Minibinder variants against sporulation protein YabP

The target was the sporulation protein YabP from Eubacteriales, or possibly one domain of it. Its binding site consisted mostly of strands, with a few adjoining loop residues.

Target sequence: MLQESSRPVTAHKLEMQNRNHVDLTGITEVVSFDNKEIELETIEGAVRFAGEDLHVKRLTLEKGEVELEGRICEIIYHESRKEKTAGGVLSRLFG

Starting design, a 94-residue minibinder: PSLRQKVLEAFQQLFVGASYAEDKGLEEAMAKVAQDLFQMVKNDEISLREALEKLKEHVQEFKKEAEELGNKEAAEHLKELLKTIDELLEEVNN

Co-folded model of the target and the binder:
């Protein structure tokens, strides 16, 4: 269906090929970067890539798109540091 | 975007440029400068003007090195980044 083919405005996707190429969407900020670690904020939380020879090949924050290359060893998600509340429990109860 | 955000993006674009370097030494130098200046501005350790002036000096040298290596893609990226840096310096100085 054509209406099903229109993509969501912002969705977080991570697609990796051969552990050396990663396409990401839903990226809101680059938190830190170097050749062994790259950390990004996404609409689904912060993600950290660890590896060797990491590069950002393309960065289009207007579209929330990032393309990484390098030797990927770890990909770890963490909750974003937005609020200091004990929000997991309380937020679910109130929100 | 704010001037501060534009400056931070300039450091990010230097790091993007390192992916084109094709020379390990140049790649590592570009990445290091981008990382250091990014952190110094985020930590309020230097002013935006000081960071841009340092960035400009380094990018001019990196562009010269890319040209000496025959790396047209890296040199063109750095040339465009220099234009952006000059525009930001005018904004900071006004």
């Amino acid at each position: 269906m054509l209406q099903e083919s229109s993509r969501p405005v912002t969705a977080h996707k991570l697609e990796m090929q051969n552990r050396n190429h990663v396409d990401l969407t839903g990226i809101t900020e680059v938190v830190s970067f170097d050749n062994k670690e790259i950390e990004l904020e996404t609409i689904e939380g912060a993600v950290r890539f660890a590896g060797e020879d990491l590069h950002v090949k393309r960065l289009t924050l207007e579209k929330g798109e990032v393309e990484l290359e390098g030797r990927i060893c770890e990909i770890i998600y963490h909750e974003s540091r937005k609020e200091k509340t004990a929000g997991g429990v309380l937020s679910r109860l109130f929100g | 975007p704010s001037l501060r955000q534009k400056v931070l993006e300039a450091f990010q674009q230097l790091f993007v440029g390192a992916s084109y370097a094709e020379d390990k030494g140049l790649e590592e130098a570009m990445a290091k400068v981008a990382q250091d200046l990014f952190q110094m501005v985020k930590n309020d350790e230097i002013s935006l003007r000081e960071a841009l002036e340092k960035l400009k000096e380094h990018v001019q040298e990196f562009k010269k090195e890319a040209e000496e290596l025959g790396n047209k893609e890296a040199a063109e990226h750095l040339k465009e980044l220099l234009k952006t840096i000059d525009e930001l310096l005018e904004e900071v100085n006004n």

The site spanned two stretches of the target, roughly Glu29 to Ile38 and Leu54 to Leu61, and the binder met it with helices 1 and 2. Each trial made one mutation in the baseline, the best design up to that point. All structures and outcomes here were predicted by computation, and none was measured.

Trial 1. With E27Q, the binder's predicted hold on the target loosened greatly. Glu27, in binder helix 2, had rested against target His55 and hydrogen-bonded to it, while lying near the like charge of target Asp53. Glutamine removed that charge at similar size, yet the variant could not be placed reliably, suggesting that the carboxylate's value to His55 outweighed any repulsion. The starting design stayed the baseline.

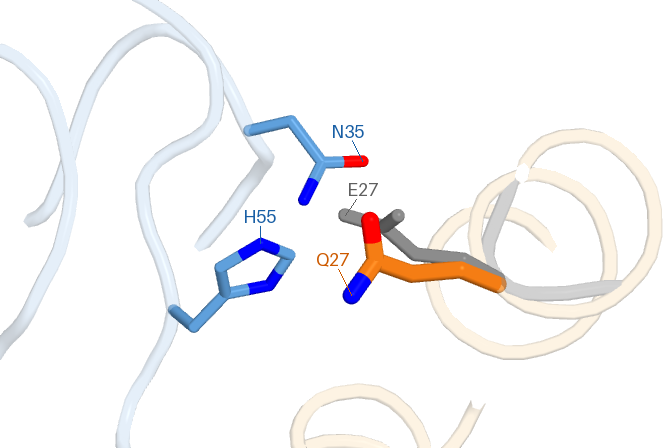
E27Q laid onto the earlier pose, with the old side chain gray, the new one orange, and target Asn35 and His55 blue. Each close-up shows one of several predicted models, with close polar atoms joined by dashes; some don't hold up in repeat predictions, and the text doesn't count them.

Trial 2. Were the binder to take on Q35K, the expected result would be a large improvement in binding. Gln35 in helix 2 had lain against target Phe33 and Asp34. Lysine stayed against Asp34 and formed a salt bridge with it, a pairing of opposite charges that probably explained the gain. Q35K was carried forward.

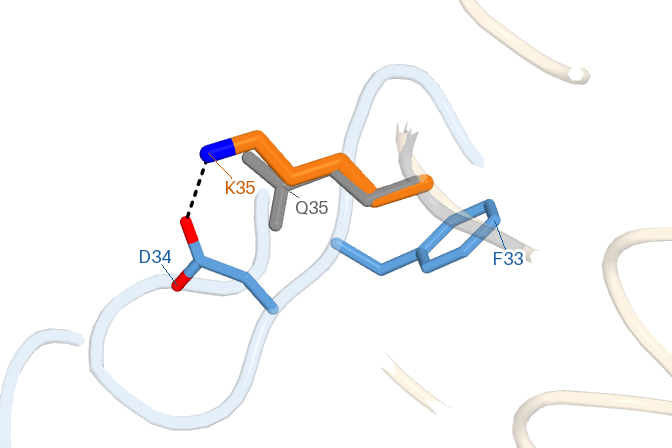
Q35K beside target Phe33 and Asp34.

Trial 3. Once Q13N was introduced, the binder was predicted to bind more loosely. Gln13 in helix 1 had only grazed target Leu59, and the shorter asparagine made no consistent contact. So faint a contact explained little, though asparagine's poorer fit to helices may have contributed. Gln13 was retained.

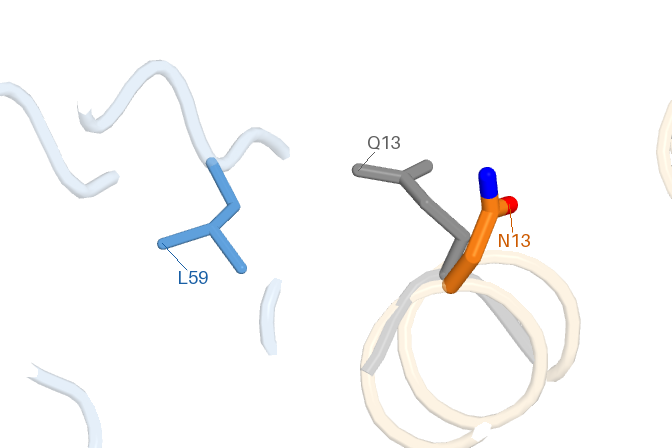
Q13N near target Leu59.

Trial 4. With K42D, the modelled hold on the target became far weaker. Lys42 in helix 2 had hydrogen-bonded to the backbone of target Val31, whereas the variant gave no trustworthy binding arrangement. Aspartate is short, negative and unable to donate such a bond, which plausibly accounted for the loss. The mutation was dropped.

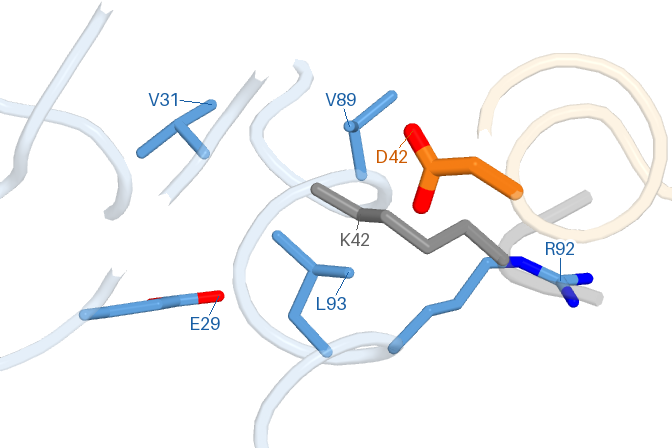
K42D with target Glu29, Val31, Val89, Arg92 and Leu93.

Trial 5. Were the binder to carry K35G, the predicted result would be a loss of binding. Glycine gave up the packing and salt bridge with target Asp34 and merely brushed target Phe33. Elsewhere, binder Phe15 reached target Ile38, binder Phe38 reached target Val30, and binder Gln39 hydrogen-bonded to the backbone of target Val31. These additions apparently could not replace the charge pair, and Lys35 stayed.

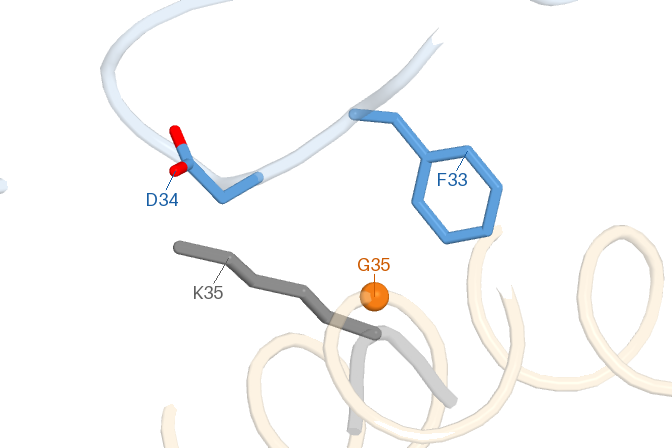
K35G beside target Phe33 and Asp34.

Trial 6. Once F38I was made, the binder was expected to bind far more loosely. Phe38 in helix 2 had sat against target Val31 and Phe33, but with isoleucine the binder's placement was uncertain. A branched aliphatic side chain, though hydrophobic, probably could not cover this patch as a flat ring did. The baseline was unchanged.

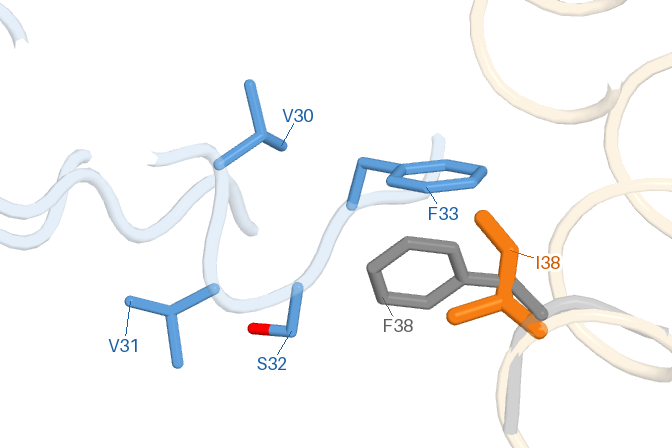
F38I laid onto the earlier pose, with target Val30, Val31, Ser32 and Phe33.

Trial 7. With Y20A, the computed hold on the target loosened. Tyr20 in helix 1 had hydrogen-bonded to the backbone of target Lys57, and alanine kept no regular contact. Binder Lys24 also lost its salt bridge with target Asp53, while binder Lys42 traded its bond to the target Val31 backbone for a salt bridge with target Glu29. The cost may therefore have extended beyond the missing tyrosine. Tyr20 was kept.

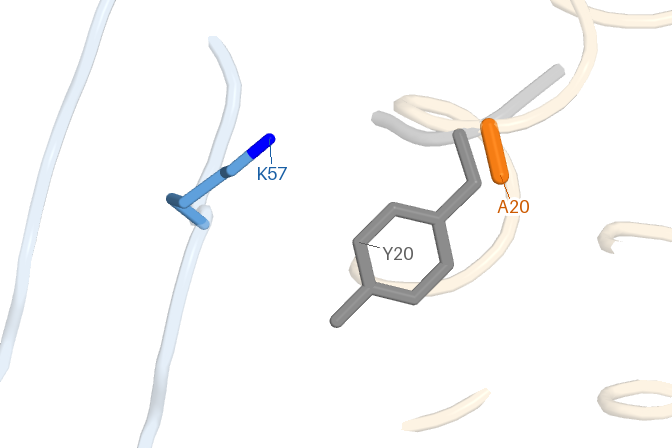
Y20A near target Lys57.

Trial 8. Were the binder to take on Q39E, the modelled result would be an improvement in binding. Gln39 in helix 2 had made no persistent contact, and glutamate only skimmed target Ser32. On the other helix, binder Gln13 gained a hydrogen bond to the backbone of target Leu59. The local contact did not explain the gain, which may have been indirect. Q39E joined Q35K in the baseline.

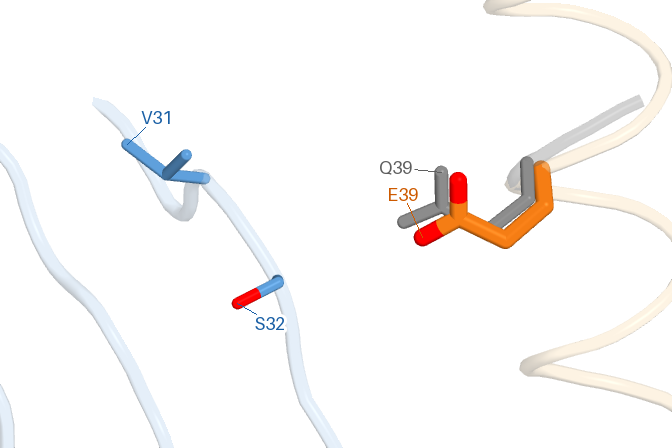
Q39E beside target Val31 and Ser32.

Trial 9. Once V16M was in place, the binder was predicted to bind much more loosely. Val16 in helix 1 had nestled against target Val56 and Leu59. Methionine kept Val56 but met target Lys57 and Arg58 instead of Leu59, and binder Gln13 lost its bond to the Leu59 backbone. The longer side chain seemed to disturb a close fit, and it was not kept.

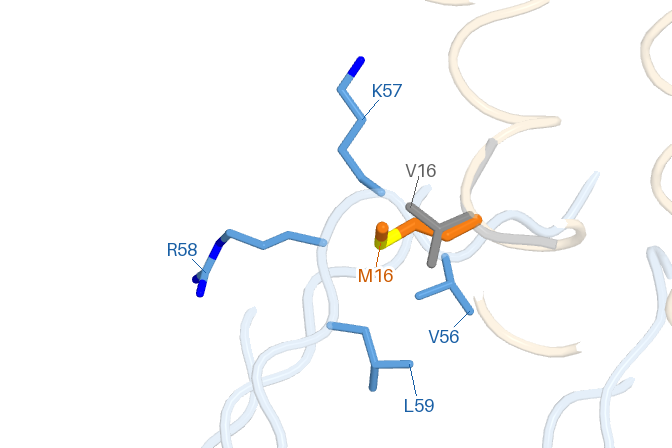
V16M with target Val56, Lys57, Arg58 and Leu59.

Trial 10. With K35W, the binder's expected hold weakened sharply. Lys35 had touched target Phe33 and Asp34 and paired with the latter's charge, while the tryptophan variant yielded no dependable complex. A bulky, neutral ring could not supply the salt bridge and may also have crowded the site. Lysine remained.

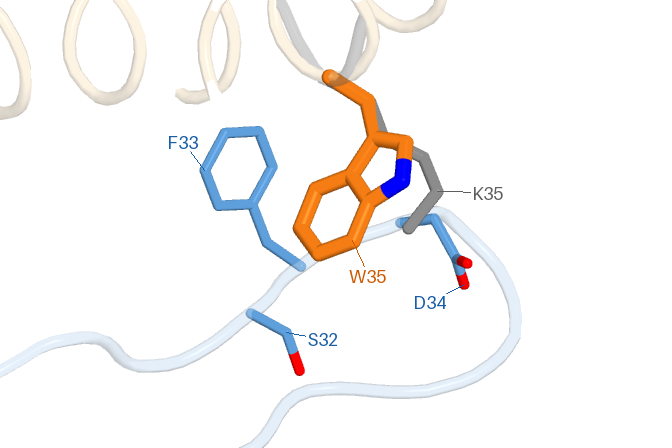
K35W laid onto the earlier pose, with target Ser32, Phe33 and Asp34.

Trial 11. Were the binder to carry E27Y, the computed result would be a large loss of binding. Binder Glu27 still leaned on target His55 and hydrogen-bonded to it in the baseline, but the variant could not be positioned with confidence. Tyrosine can form hydrogen bonds too, so its bulk or lack of charge was the likelier problem. The mutation was set aside.

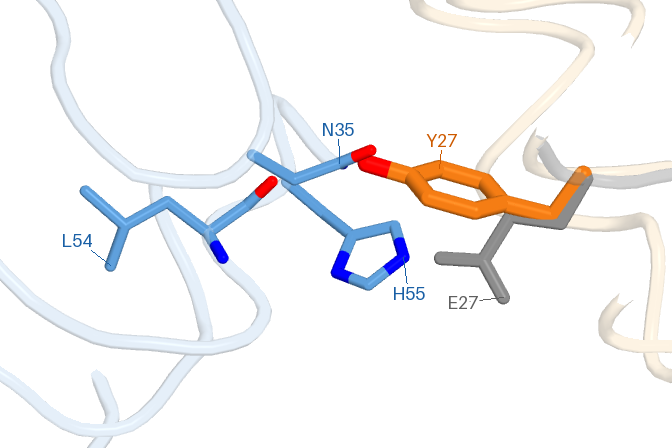
E27Y laid onto the earlier pose, with target Asn35, Leu54 and His55.

Trial 12. Once E27N was introduced, the binder was modelled as binding far more loosely. Asparagine is neutral and shorter than the glutamate that had reached target His55, and again no reliable placement emerged. Since glutamine, tyrosine and asparagine differ in size yet fared alike, the negative charge was probably what mattered. Glu27 stayed.

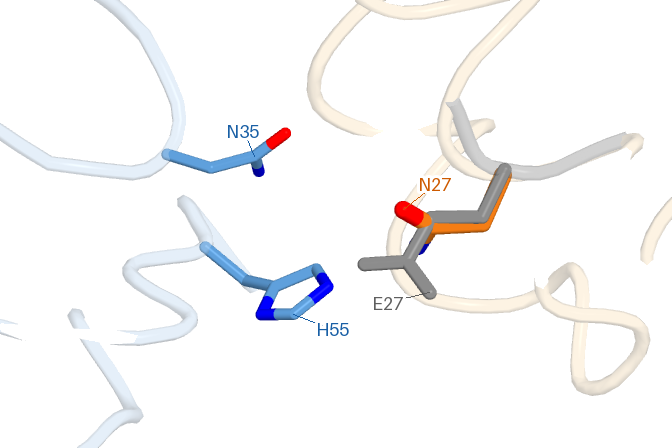
E27N laid onto the earlier pose, with target Asn35 and His55.

Trial 13. With F38M, the predicted hold on the target slackened greatly. Binder Phe38 had covered target Val31 and Phe33, and methionine left the binding geometry in doubt. A flexible hydrophobic chain thus served no better than the branched isoleucine, which pointed to a need for the aromatic ring. The baseline stood.

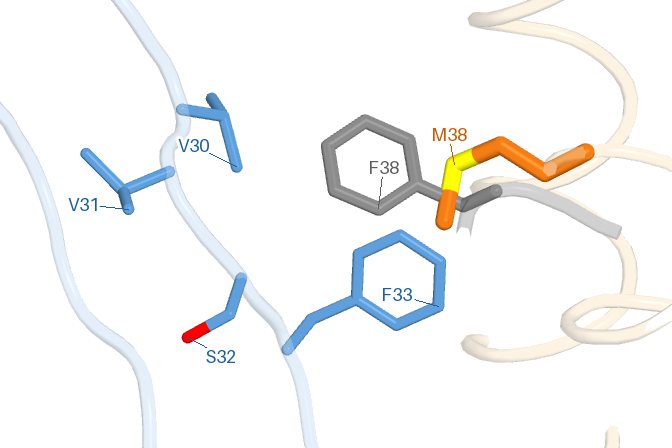
F38M with target Val30, Val31, Ser32 and Phe33.

Trial 14. Were the binder to take on V16K, the expected result would be a large loss of binding. Binder Val16 had fitted against target Val56 and Leu59, and the lysine variant had no credible pose. Lysine is long like methionine and also brings a charge to a nonpolar spot, so the position appeared to favor a compact hydrophobic residue. Valine was retained.

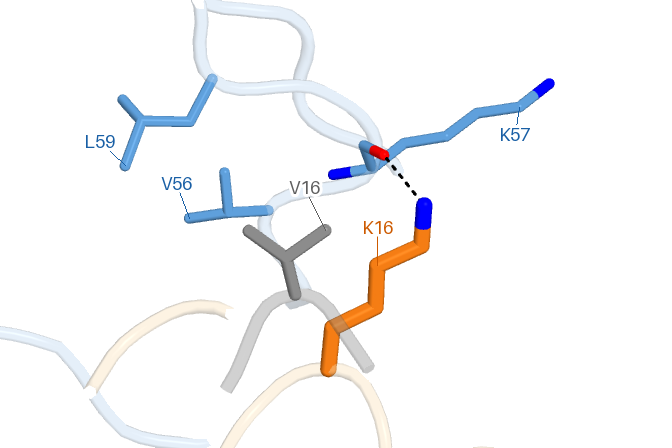
V16K with target Val56, Lys57 and Leu59.

Trial 15. Once Q12A was made, the binder was predicted to bind more tightly. Gln12 in helix 1 had pressed against target Val30, Phe33 and Leu59. Alanine touched only Phe33, while binder Lys35 gained a hydrogen bond to that residue's backbone. Removing a polar amide from hydrophobic surroundings may have helped, as may alanine's preference for helices. Q12A was carried forward.

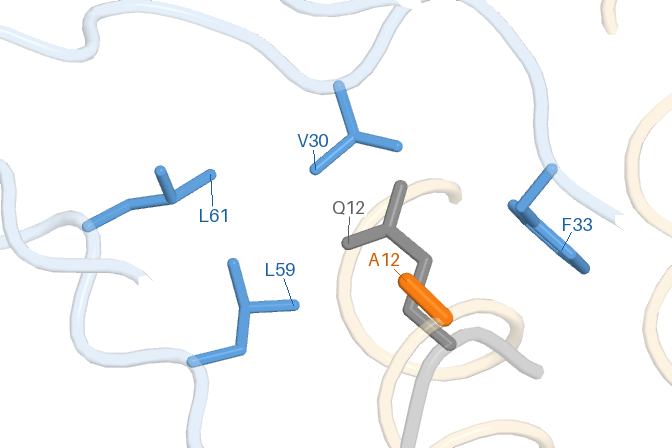
Q12A with target Val30, Phe33, Leu59 and Leu61.

Trial 16. With F38Y, the modelled hold on the target loosened. Binder Phe38 had rested on target Val30, Val31 and Phe33. Tyrosine lay against target Val31, Ser32 and Phe33 and hydrogen-bonded to the Val30 and Val31 backbone, while binder Tyr20 gained packing against target Lys57. The added contacts did not explain the loss, though burying a hydroxyl may have cost more than its bonds returned. Phe38 was kept.

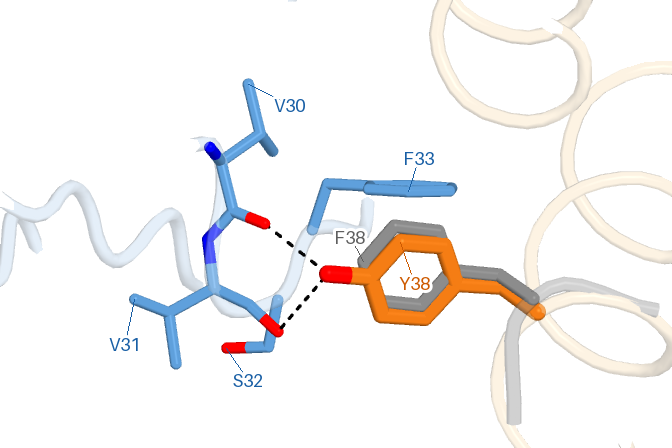
F38Y with target Val30, Val31, Ser32 and Phe33.

The best design overall came from trial 15 and carried Q12A, Q35K and Q39E. It was predicted to bind far better than the starting design, and its interface was modelled with confidence.

Final sequence: PSLRQKVLEAFAQLFVGASYAEDKGLEEAMAKVAKDLFEMVKNDEISLREALEKLKEHVQEFKKEAEELGNKEAAEHLKELLKTIDELLEEVNN

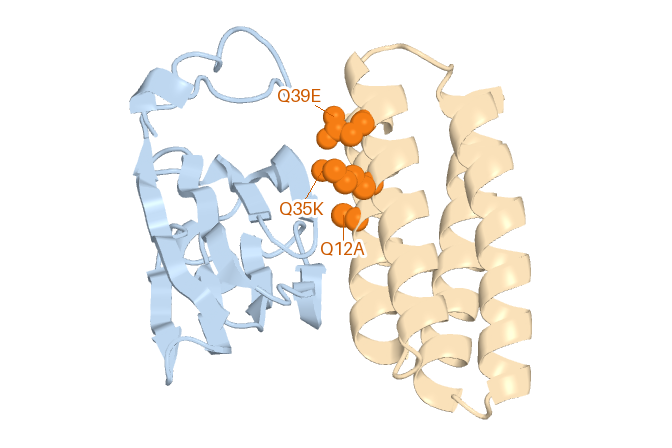
The whole final complex, with the target pale blue, the binder pale orange, and the side chains changed by Q12A, Q35K and Q39E as orange spheres.

Against this target, the predictions favored a closely fitted nonpolar center. Binder position 38 was best as phenylalanine, over target Val30, Val31 and Phe33. Position 16 suited a compact valine against target Val56, and position 12 a small alanine against target Phe33. Binder Glu9, Phe15, Ser19 and Ala34 also lined the final interface but were never varied.

Around that center, the predictions favored specific polar partners: lysine at binder position 35 for target Asp34, and glutamate at 27 for target His55. They also preferred binder Gln13, Tyr20 and Lys42, which in the final design hydrogen-bonded to the target backbone at Leu59, Lys57 and Val31, respectively. Glutamate was preferred at binder position 39, for reasons that remained unclear.

The binder changes to avoid, by these predictions, were neutral residues at 27 or 35, long side chains at 16, removal of the ring or addition of a hydroxyl at 38, shortening at 13 or 20, and a short acidic residue at 42. Matching each side chain's size and charge to its patch of the target appeared to matter more than simply adding contacts.